Designing a nanobody against a DUF3244 domain protein

The target is a DUF3244 domain-containing protein from Bacteroidales, possibly just one domain of it. The site is mostly beta strand, with a few loop residues, and mixes hydrophobic, polar and acidic side chains.

Target sequence: MMCFQIYAESKPSSNKNEGQQQLIRIFTSNSNRPRCPGRHLTCMYAGDHVTIDLPESISFAEIDIKDNETSVVTGVITYSDPTMYFESLSGSYDIFVITHSLDGTEQQYTATLNF

Starting nanobody: EVQLVESGGGLVQPGGSLRLSCVGSGRGFEYYGKGWYRQAPGQEPEFLARIYYNGRTEYADSVKGRFTISRDLAKSTVYLQMDYLKPEDTAVYYCNARLRYSDSDAWGQGTQVTVSS

Modelled complex:
């Protein structure tokens, strides 16, 4: 079976300073398994914040926004406090989101954000 | 961002005990892994102990059985209880907070521990 990584794309916004992006789950795959389409989370963002639509089953999530390979913004969000603010960014960045479920399960997601 | 302040260092006799404190602040501090390191002059920092958000602890073999890490969630404070101290425990002790997948750590300014007669 052939699986394709789902390509996230920005949704046009009615507010000029906002964007929306699908975060794609990163799987650890065996060399013998094709990549499957991942589940996604929705990231809404503007120049100074990101908001992740976390499921209620998530205890907390780590956020790491990188300029190339260098972390420029890091922090934590929760289901009840899902927005992280920071000093305004502009340009293209990769976001990594690591969710920690109440049952101890960890999942990693990524996308490119264009601020 | 997370900020850390250590205290409780000082001069102590061999065989004595000391408890270090690290008060943390900042959004999400509860979820960070908290740890203790030490550094003697001219040496690399040495990992000592860590407590994870779920309460699980980890110790370096060099201090297992003598040092105990603990926390008070209400005071946002992490402790290192050090028993049966030896002259080779003399170092600056640092508190550390880190997220598992980030390459950025928060460090305190350090507290000196001196074990001497």
């Amino acid at each position: 079976m052939m699986c394709f990584q789902i390509y996230a794309e920005s949704k046009p916004s009615s507010n000029k300073n906002e964007g929306q992006q699908q975060l794609i789950r990163i799987f650890t795959s065996n060399s013998n398994r094709p990549r499957c389409p991942g589940r996604h989370l929705t990231c809404m963002y503007a120049g100074d914040h990101v908001t992740i639509d976390l499921p209620e089953s998530i205890s907390f999530a780590e956020i790491d926004i990188k300029d190339n390979e260098t972390s420029v913004v890091t922090g934590v969000i929760t289901y009840s406090d899902p927005t992280m603010y920071f000093e305004s960014l502009s340009g293209s960045y990769d976001i990594f989101v690591i969710t920690h479920s109440l049952d101890g399960t960890e999942q990693q997601y990524t996308a490119t954000l264009n601020f | 961002e997370v900020q850390l302040v250590e205290s409780g260092g000082g001069l102590v006799q061999p065989g004595g005990s000391l408890r270090l404190s690290c008060v943390g602040s900042g959004r999400g501090f509860e979820y960070y892994g908290k740890g203790w390191y030490r550094q003697a002059p001219g040496q690399e920092p040495e990992f000592l102990a860590r407590i994870y958000y779920n309460g699980r602890t980890e110790y370096a073999d060099s201090v297992k059985g003598r040092f105990t890490i603990s926390r008070d969630l209400a005071k946002s404070t992490v402790y290192l209880q050090m028993d049966y101290l030896k002259p080779e425990d003399t170092a600056v002790y640092y508190c550390n907070a880190r997220l598992r997948y980030s390459d950025s750590d928060a460090w305190g300014q350090g507290t000196q521990v001196t074990v001497s007669s």

The nanobody meets this site with its three binding loops, CDR1, CDR2 and CDR3. Residues are numbered sequentially along each chain, not by an antibody scheme. Every structure and binding effect here is computed rather than measured. Each variant changes the running best, initially the starting nanobody, and is compared with it.

1. Problem: Do R27K, Y31N and L99D together raise, lower or preserve predicted binding? Solution: They lower it sharply, leaving no reliable pose. In CDR1, Arg27 forms a salt bridge with target Asp81, and Tyr31 rests against target Phe60, Val76 and Thr78. In CDR3, Leu99 lies against target Glu62, Gly75 and Val76. Shrinking the ring and putting a negative charge beside that glutamate are both plausible costs.

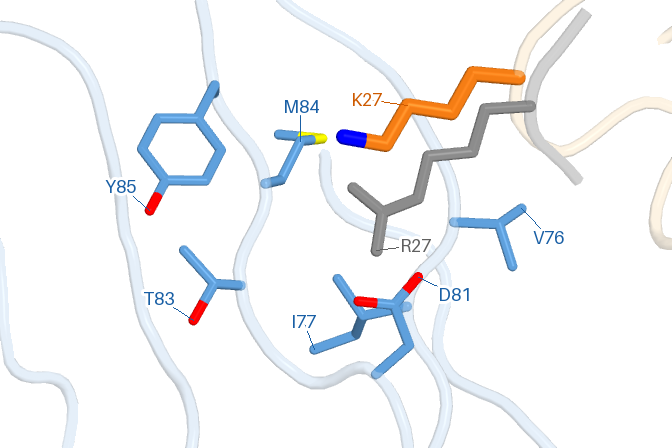
R27K overlaid on the earlier pose near target Asp81 and Thr83, with the old side chain gray, the new one orange and target residues blue. Dashes in these pictures mark polar contacts in a single prediction; the text goes by what most predictions agree on, which may be fewer bonds.

2. Problem: Would R27I with S102Q hurt binding? Solution: Yes, it is predicted to hurt badly, and the placement becomes uncertain. Isoleucine can reproduce neither Arg27's salt bridge nor its hydrogen bonds to the backbone of target Asp81 and Thr83. The binder's Ser102 only grazes target Glu62, Asp64 and Thr74, though glutamine may need more room than it has there.

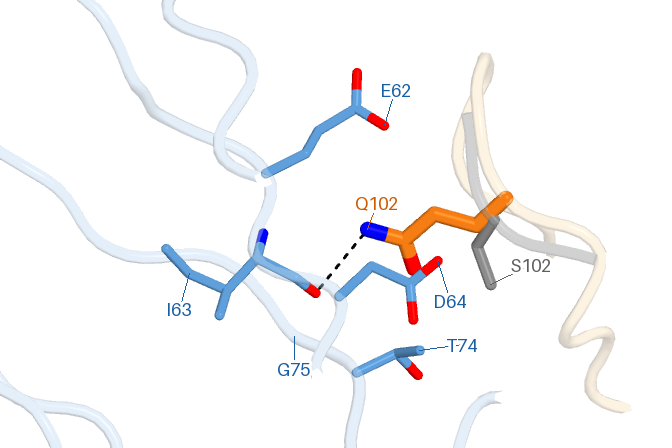
S102Q beside target Glu62, Asp64 and Thr74.

3. Problem: Are R27Y, Y101N and S102N bad news for binding? Solution: Yes, predicted binding suffers greatly, with no dependable pose. Besides losing the charge at 27, the binder gives up Tyr101, which leans on target Ile98 and hydrogen-bonds to target Glu106. Asparagine offers much less hydrophobic surface, but the three effects cannot be separated.

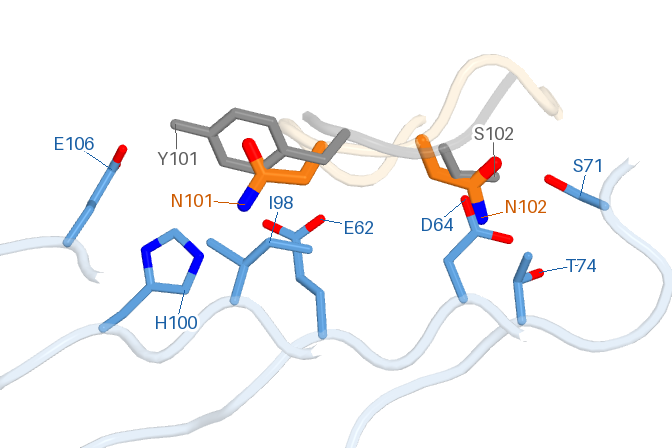
Y101N and S102N overlaid on the earlier pose near target Glu62, Asp64, Ile98 and Glu106.

4. Problem: Which way do Y53W, L99F and S102K move binding? Solution: Far down, in the prediction, and no convincing complex emerges. Tyr53, in CDR2, touches target Phe60, while the binder's Leu99 and Ser102 both sit near target Glu62. All three replacements are larger, so crowding could outweigh any attraction between lysine and the target's acids.

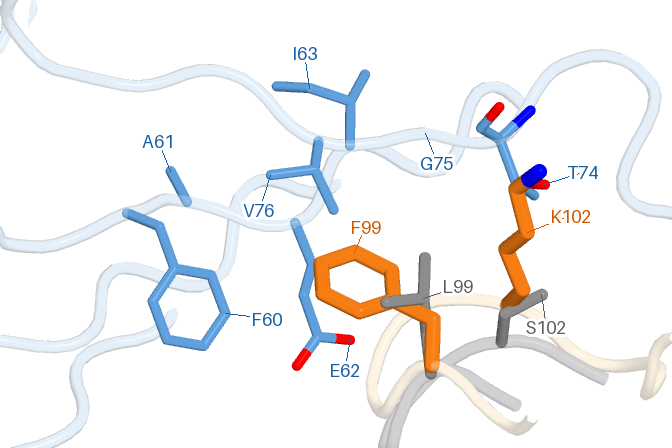
L99F and S102K overlaid on the earlier pose near target Glu62, Thr74, Gly75 and Val76.

5. Problem: Would R27K, Y101F and S102Y weaken binding? Solution: Yes, a severe loss is predicted, with the pose left in doubt. Lysine keeps Arg27's charge but lacks its broad, hydrogen-bonding guanidinium group. Phenylalanine drops the hydroxyl that Tyr101 offers target Glu106, and position 102 becomes much bulkier. Any of these could matter.

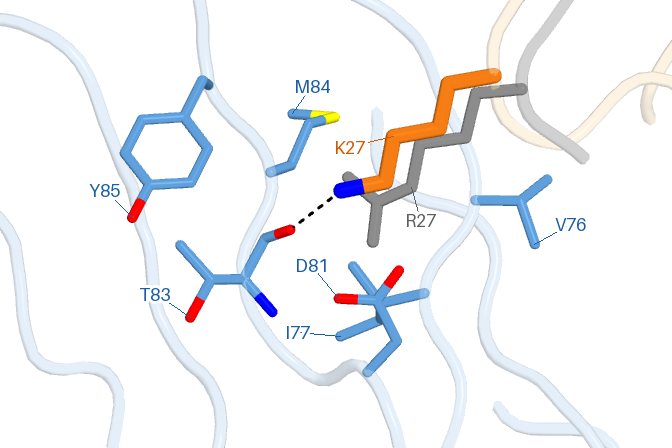
R27K beside target Asp81, Thr83 and Met84.

6. Problem: Is G28N bad news for binding? Solution: No, good news: predicted binding rises. Gly28, in CDR1, only brushes target Val76, whereas Asn28 nestles against it and hydrogen-bonds to its backbone. An amide suits exposed strand backbone, which probably explains the gain from this single change. The variant becomes the running best.

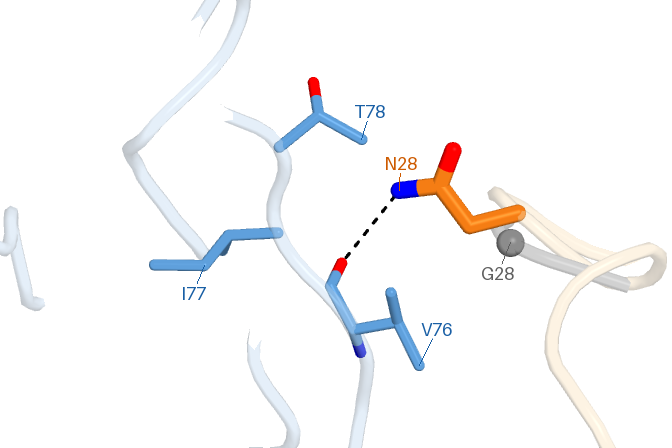
G28N beside target Val76, Ile77 and Thr78.

7. Problem: Do N28F, Y101V and S104L raise, lower or preserve predicted binding? Solution: They raise it. Phe28 trades the hydrogen bond for contact spanning target Val76, Thr78 and Asp81. Val101 loses the bond to target Glu106 but keeps a backbone bond to Glu62, and settles among target Glu62, Ile63, Asp64, Phe96 and Ile98. Where Ser104 skims the surface, Leu104 lies along target Ser71 through Thr74. The unchanged Ser102 gains hydrogen bonds to target Asp64 and Thr74. A closer CDR3 fit may be the reason, though no one change can claim the credit. All three enter the running best.

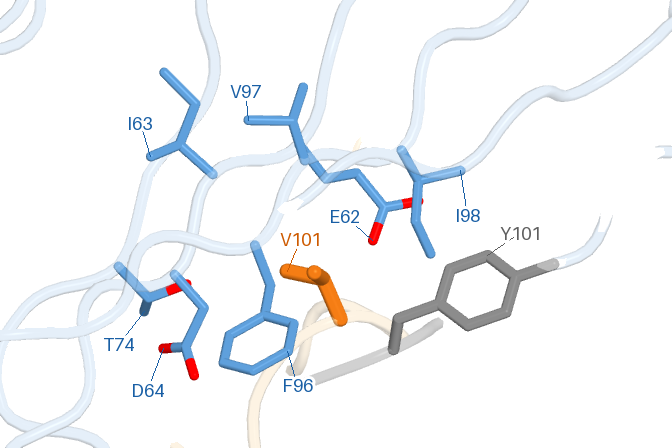
Y101V among target Glu62, Ile63, Asp64, Phe96 and Ile98.

8. Problem: Would L99I, V101R and S102E hurt binding? Solution: Yes, they are predicted to hurt greatly, and no trustworthy pose remains. Arginine puts a long, charged chain where Val101 meets target Phe96 and Ile98. Glutamate replaces Ser102's hydroxyl with a charge likely to repel target Asp64, and isoleucine reshapes the contact at 99.

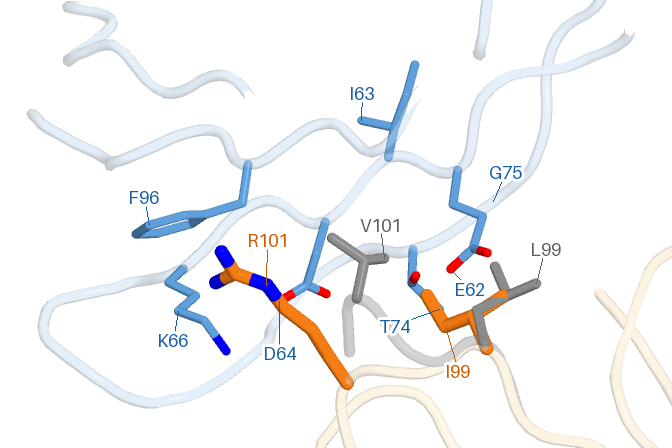
V101R and L99I overlaid on the earlier pose near target Glu62, Asp64, Gly75 and Phe96.

9. Problem: Do Y31S, L99Y and V101T spell trouble? Solution: Yes, predicted binding falls steeply, without a settled placement. Tyr31 and Leu99 both cover target Val76; serine probably leaves a gap, while tyrosine at 99 may not fit. Threonine keeps Val101's shape but brings a hydroxyl to a partly hydrophobic patch.

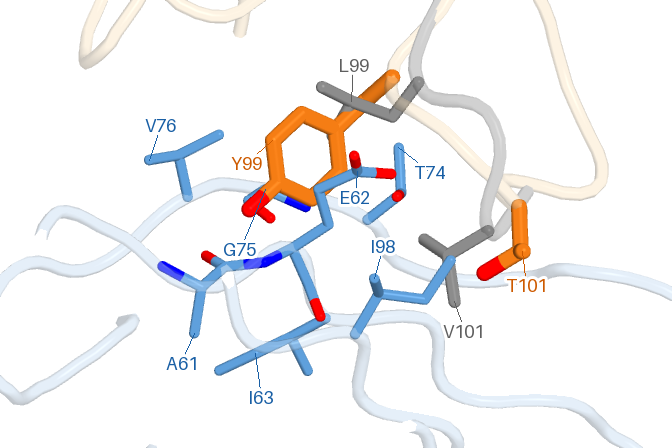
V101T and L99Y overlaid on the earlier pose near target Glu62, Gly75, Val76 and Ile98.

10. Problem: What do Y31N, R100V and L104P do to binding? Solution: They lower it drastically in the model, which finds no firm pose. The binder's Arg100 forms a salt bridge with target Glu106, which valine cannot do. Tyr31's ring is lost too, and proline may distort CDR3 where Leu104 follows the target strand.

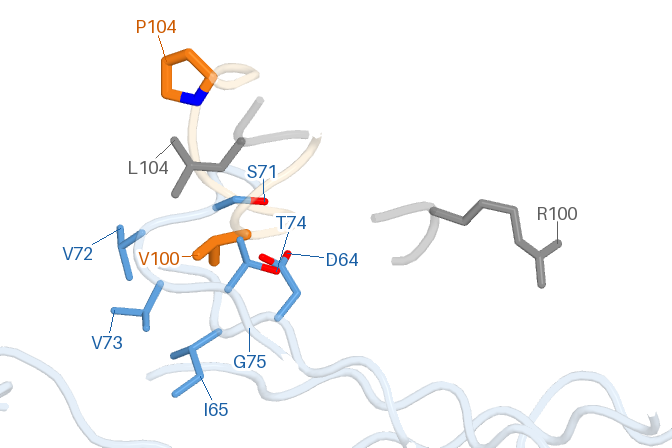
R100V and L104P overlaid on the earlier pose near target Ser71, Val72, Val73 and Thr74.

11. Problem: Would L99K with R100N harm binding? Solution: Yes, heavy harm is predicted, and the binder's position is unresolved. The positive charge moves back one residue, but the roles appear not to be interchangeable: Leu99 supplies a hydrophobic contact with target Val76, while Arg100 reaches target Glu106.

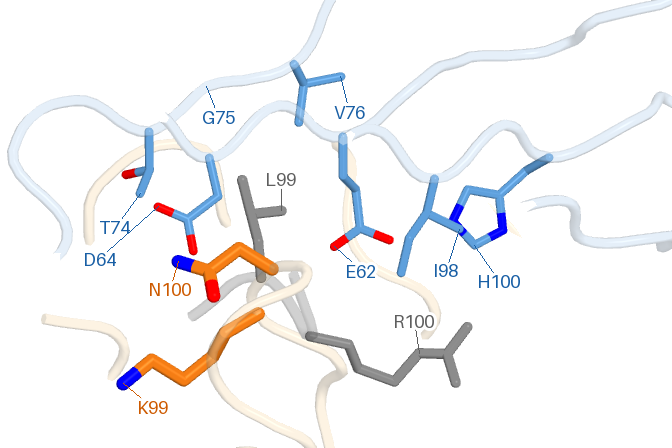
R100N and L99K near target Glu62, Gly75, Val76 and Ile98.

12. Problem: Are Y53F, S102W and L104M bad news? Solution: Yes, predicted binding suffers badly, with no credible pose. The changes to Tyr53, beside target Phe60 and His100, and to Leu104 are chemically mild. Tryptophan is the likelier suspect, since it replaces a small serine bonded to target Asp64 and Thr74, but it is not tested alone.

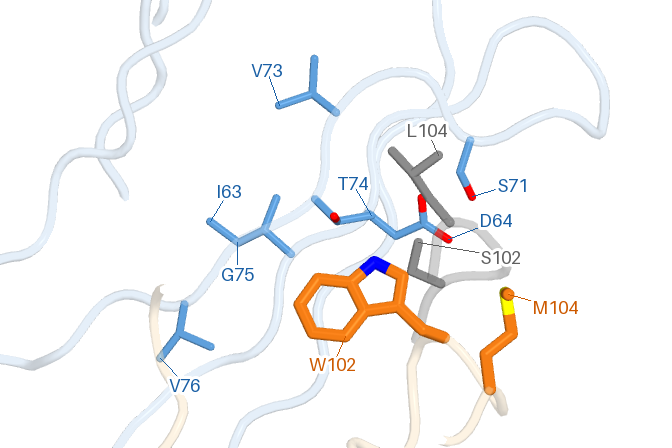
S102W and L104M near target Asp64, Ser71, Val73 and Thr74.

13. Problem: Do L99V and R100K raise, lower or preserve predicted binding? Solution: They lower it sharply, and the pose is unreliable. Both keep their chemical class, so the size of the loss is hard to explain from contacts. Valine may fall short of target Gly75 and Val76, or lysine may pair less well with target Glu106.

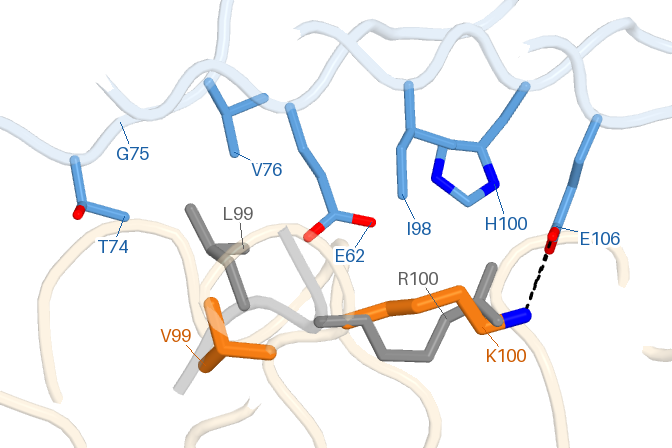
R100K and L99V near target Glu62, Gly75, Val76 and Glu106.

14. Problem: Would F28Y with Y32L hurt binding? Solution: Yes, a large loss is predicted. Tyr28 touches target Gly75 and Val76, giving up Phe28's contacts with Thr78 and Asp81. Tyr32 lightly meets target Thr74 through Val76, but Leu32 makes no lasting contact. The binder's Leu104 also loses target Val72, suggesting that the disturbance spreads beyond CDR1.

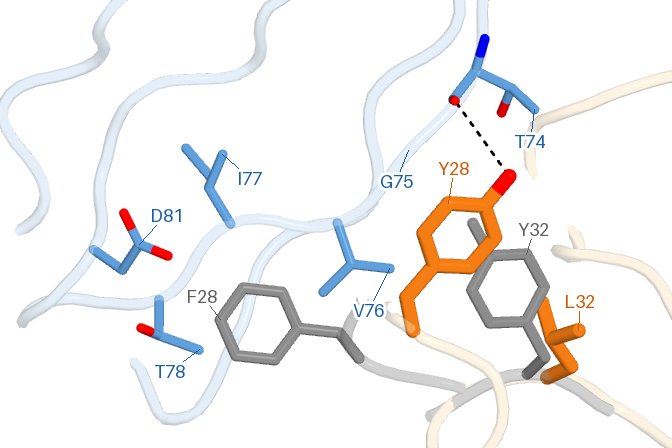
F28Y and Y32L near target Gly75, Val76, Thr78 and Asp81.

15. Problem: Is D103Y bad news for binding? Solution: Yes, predicted binding suffers, though less dramatically. The binder's Asp103 hydrogen-bonds to target Ser71 through both side chain and backbone, whereas Tyr103 hardly reaches it. Neighboring Leu104 loses target Val72 and Val73. This single change suggests that the short, polar aspartate pins this stretch of CDR3 in place.

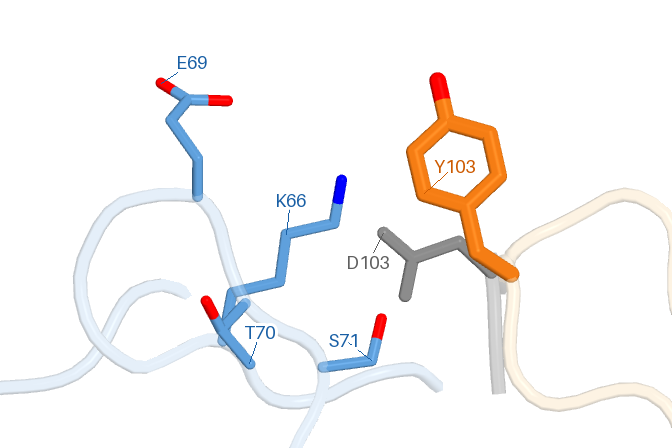
D103Y beside target Lys66, Glu69, Thr70 and Ser71.

16. Problem: Which way do F28N and V101I move predicted binding? Solution: Up. Asn28 gives up Phe28's wider contact and restores the hydrogen bond to the backbone of target Val76. Ile101 keeps the backbone bond to target Glu62 and still meets Asp64, Phe96 and Ile98, exchanging Ile63 for Val97. Its extra carbon may fill the patch better, although either change could drive the gain. Both enter the running best.

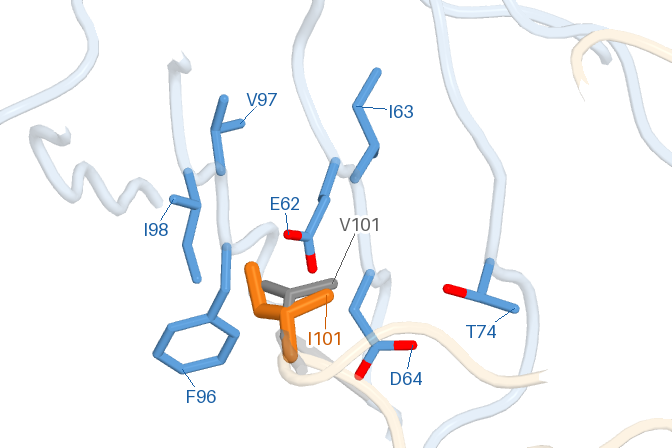
V101I among target Glu62, Asp64, Phe96, Val97 and Ile98.

17. Problem: Would N28A with Y31R weaken binding? Solution: Yes, it is predicted to weaken greatly, with no secure placement. Alanine lacks the amide that bonds Asn28 to the backbone of target Val76. Arginine replaces Tyr31's ring with a flexible, charged chain, probably a poor match for target Phe60 and Val76.

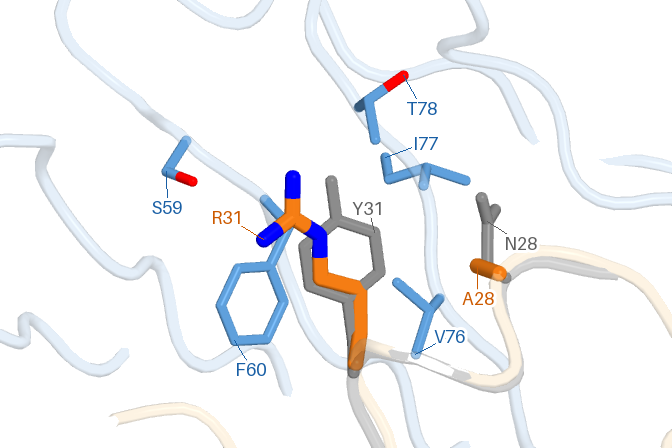
Y31R and N28A near target Phe60, Val76 and Thr78.

18. Problem: Do Y32D, Y53W and L104E spell trouble? Solution: Yes, predicted binding drops steeply, and the pose is uncertain. Tyr32 now rests on target Val76, and Leu104 covers target Val72 and Val73, so both acids land beside hydrophobic residues. Tryptophan may also crowd target Phe60.

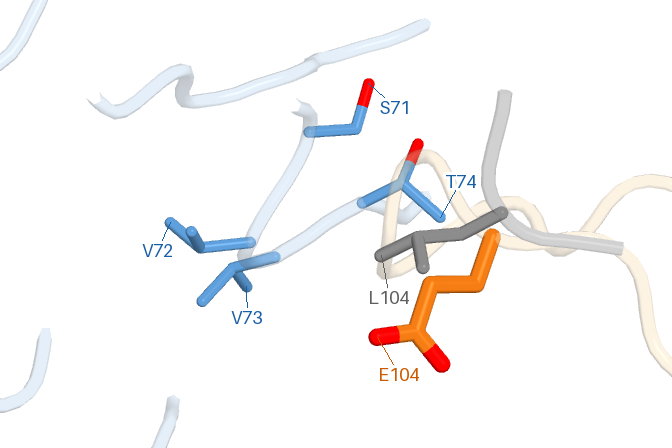
L104E overlaid on the earlier pose along target Ser71, Val72, Val73 and Thr74.

The best design overall is variant 16, which differs from the start by G28N, Y101I and S104L. Its predicted binding is far better, and its interface is modelled with confidence.

Final nanobody: EVQLVESGGGLVQPGGSLRLSCVGSGRNFEYYGKGWYRQAPGQEPEFLARIYYNGRTEYADSVKGRFTISRDLAKSTVYLQMDYLKPEDTAVYYCNARLRISDLDAWGQGTQVTVSS

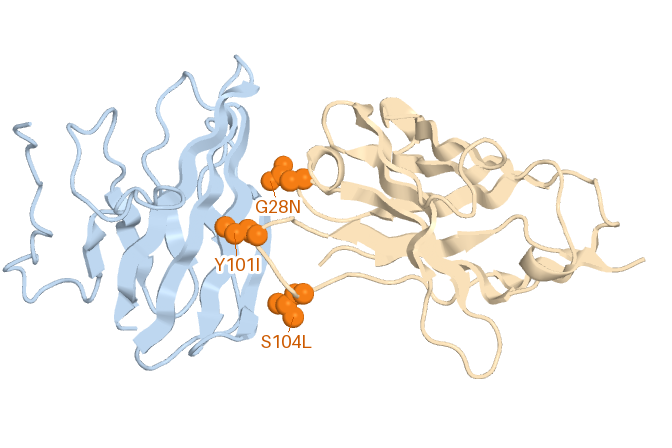
The final complex, with the target pale blue, the binder pale orange and side chains that differ from the start as orange spheres.

For this target, the predictions favor a CDR3 that alternates hydrophobic and polar side chains. It has Leu99 against target Gly75 and Val76, Arg100 paired with target Glu106, and a branched aliphatic residue at 101 against target Phe96 and Ile98. Small Ser102 bonds to target Asp64 and Thr74, Asp103 holds target Ser71, and Leu104 covers target Val72 and Val73.

In the other loops, they favor Arg27 for target Asp81, an amide at 28 for the backbone of target Val76, and tyrosines at 31, 32 and 53 around target Val76 and Phe60.

They disfavor bulk at 102 and 103, charges on the hydrophobic contacts, and even conservative replacements of Arg27, Leu99 or Arg100. Only the preferences at 28 and 103 are tested by single changes; the rest are inferred from contacts and combined changes.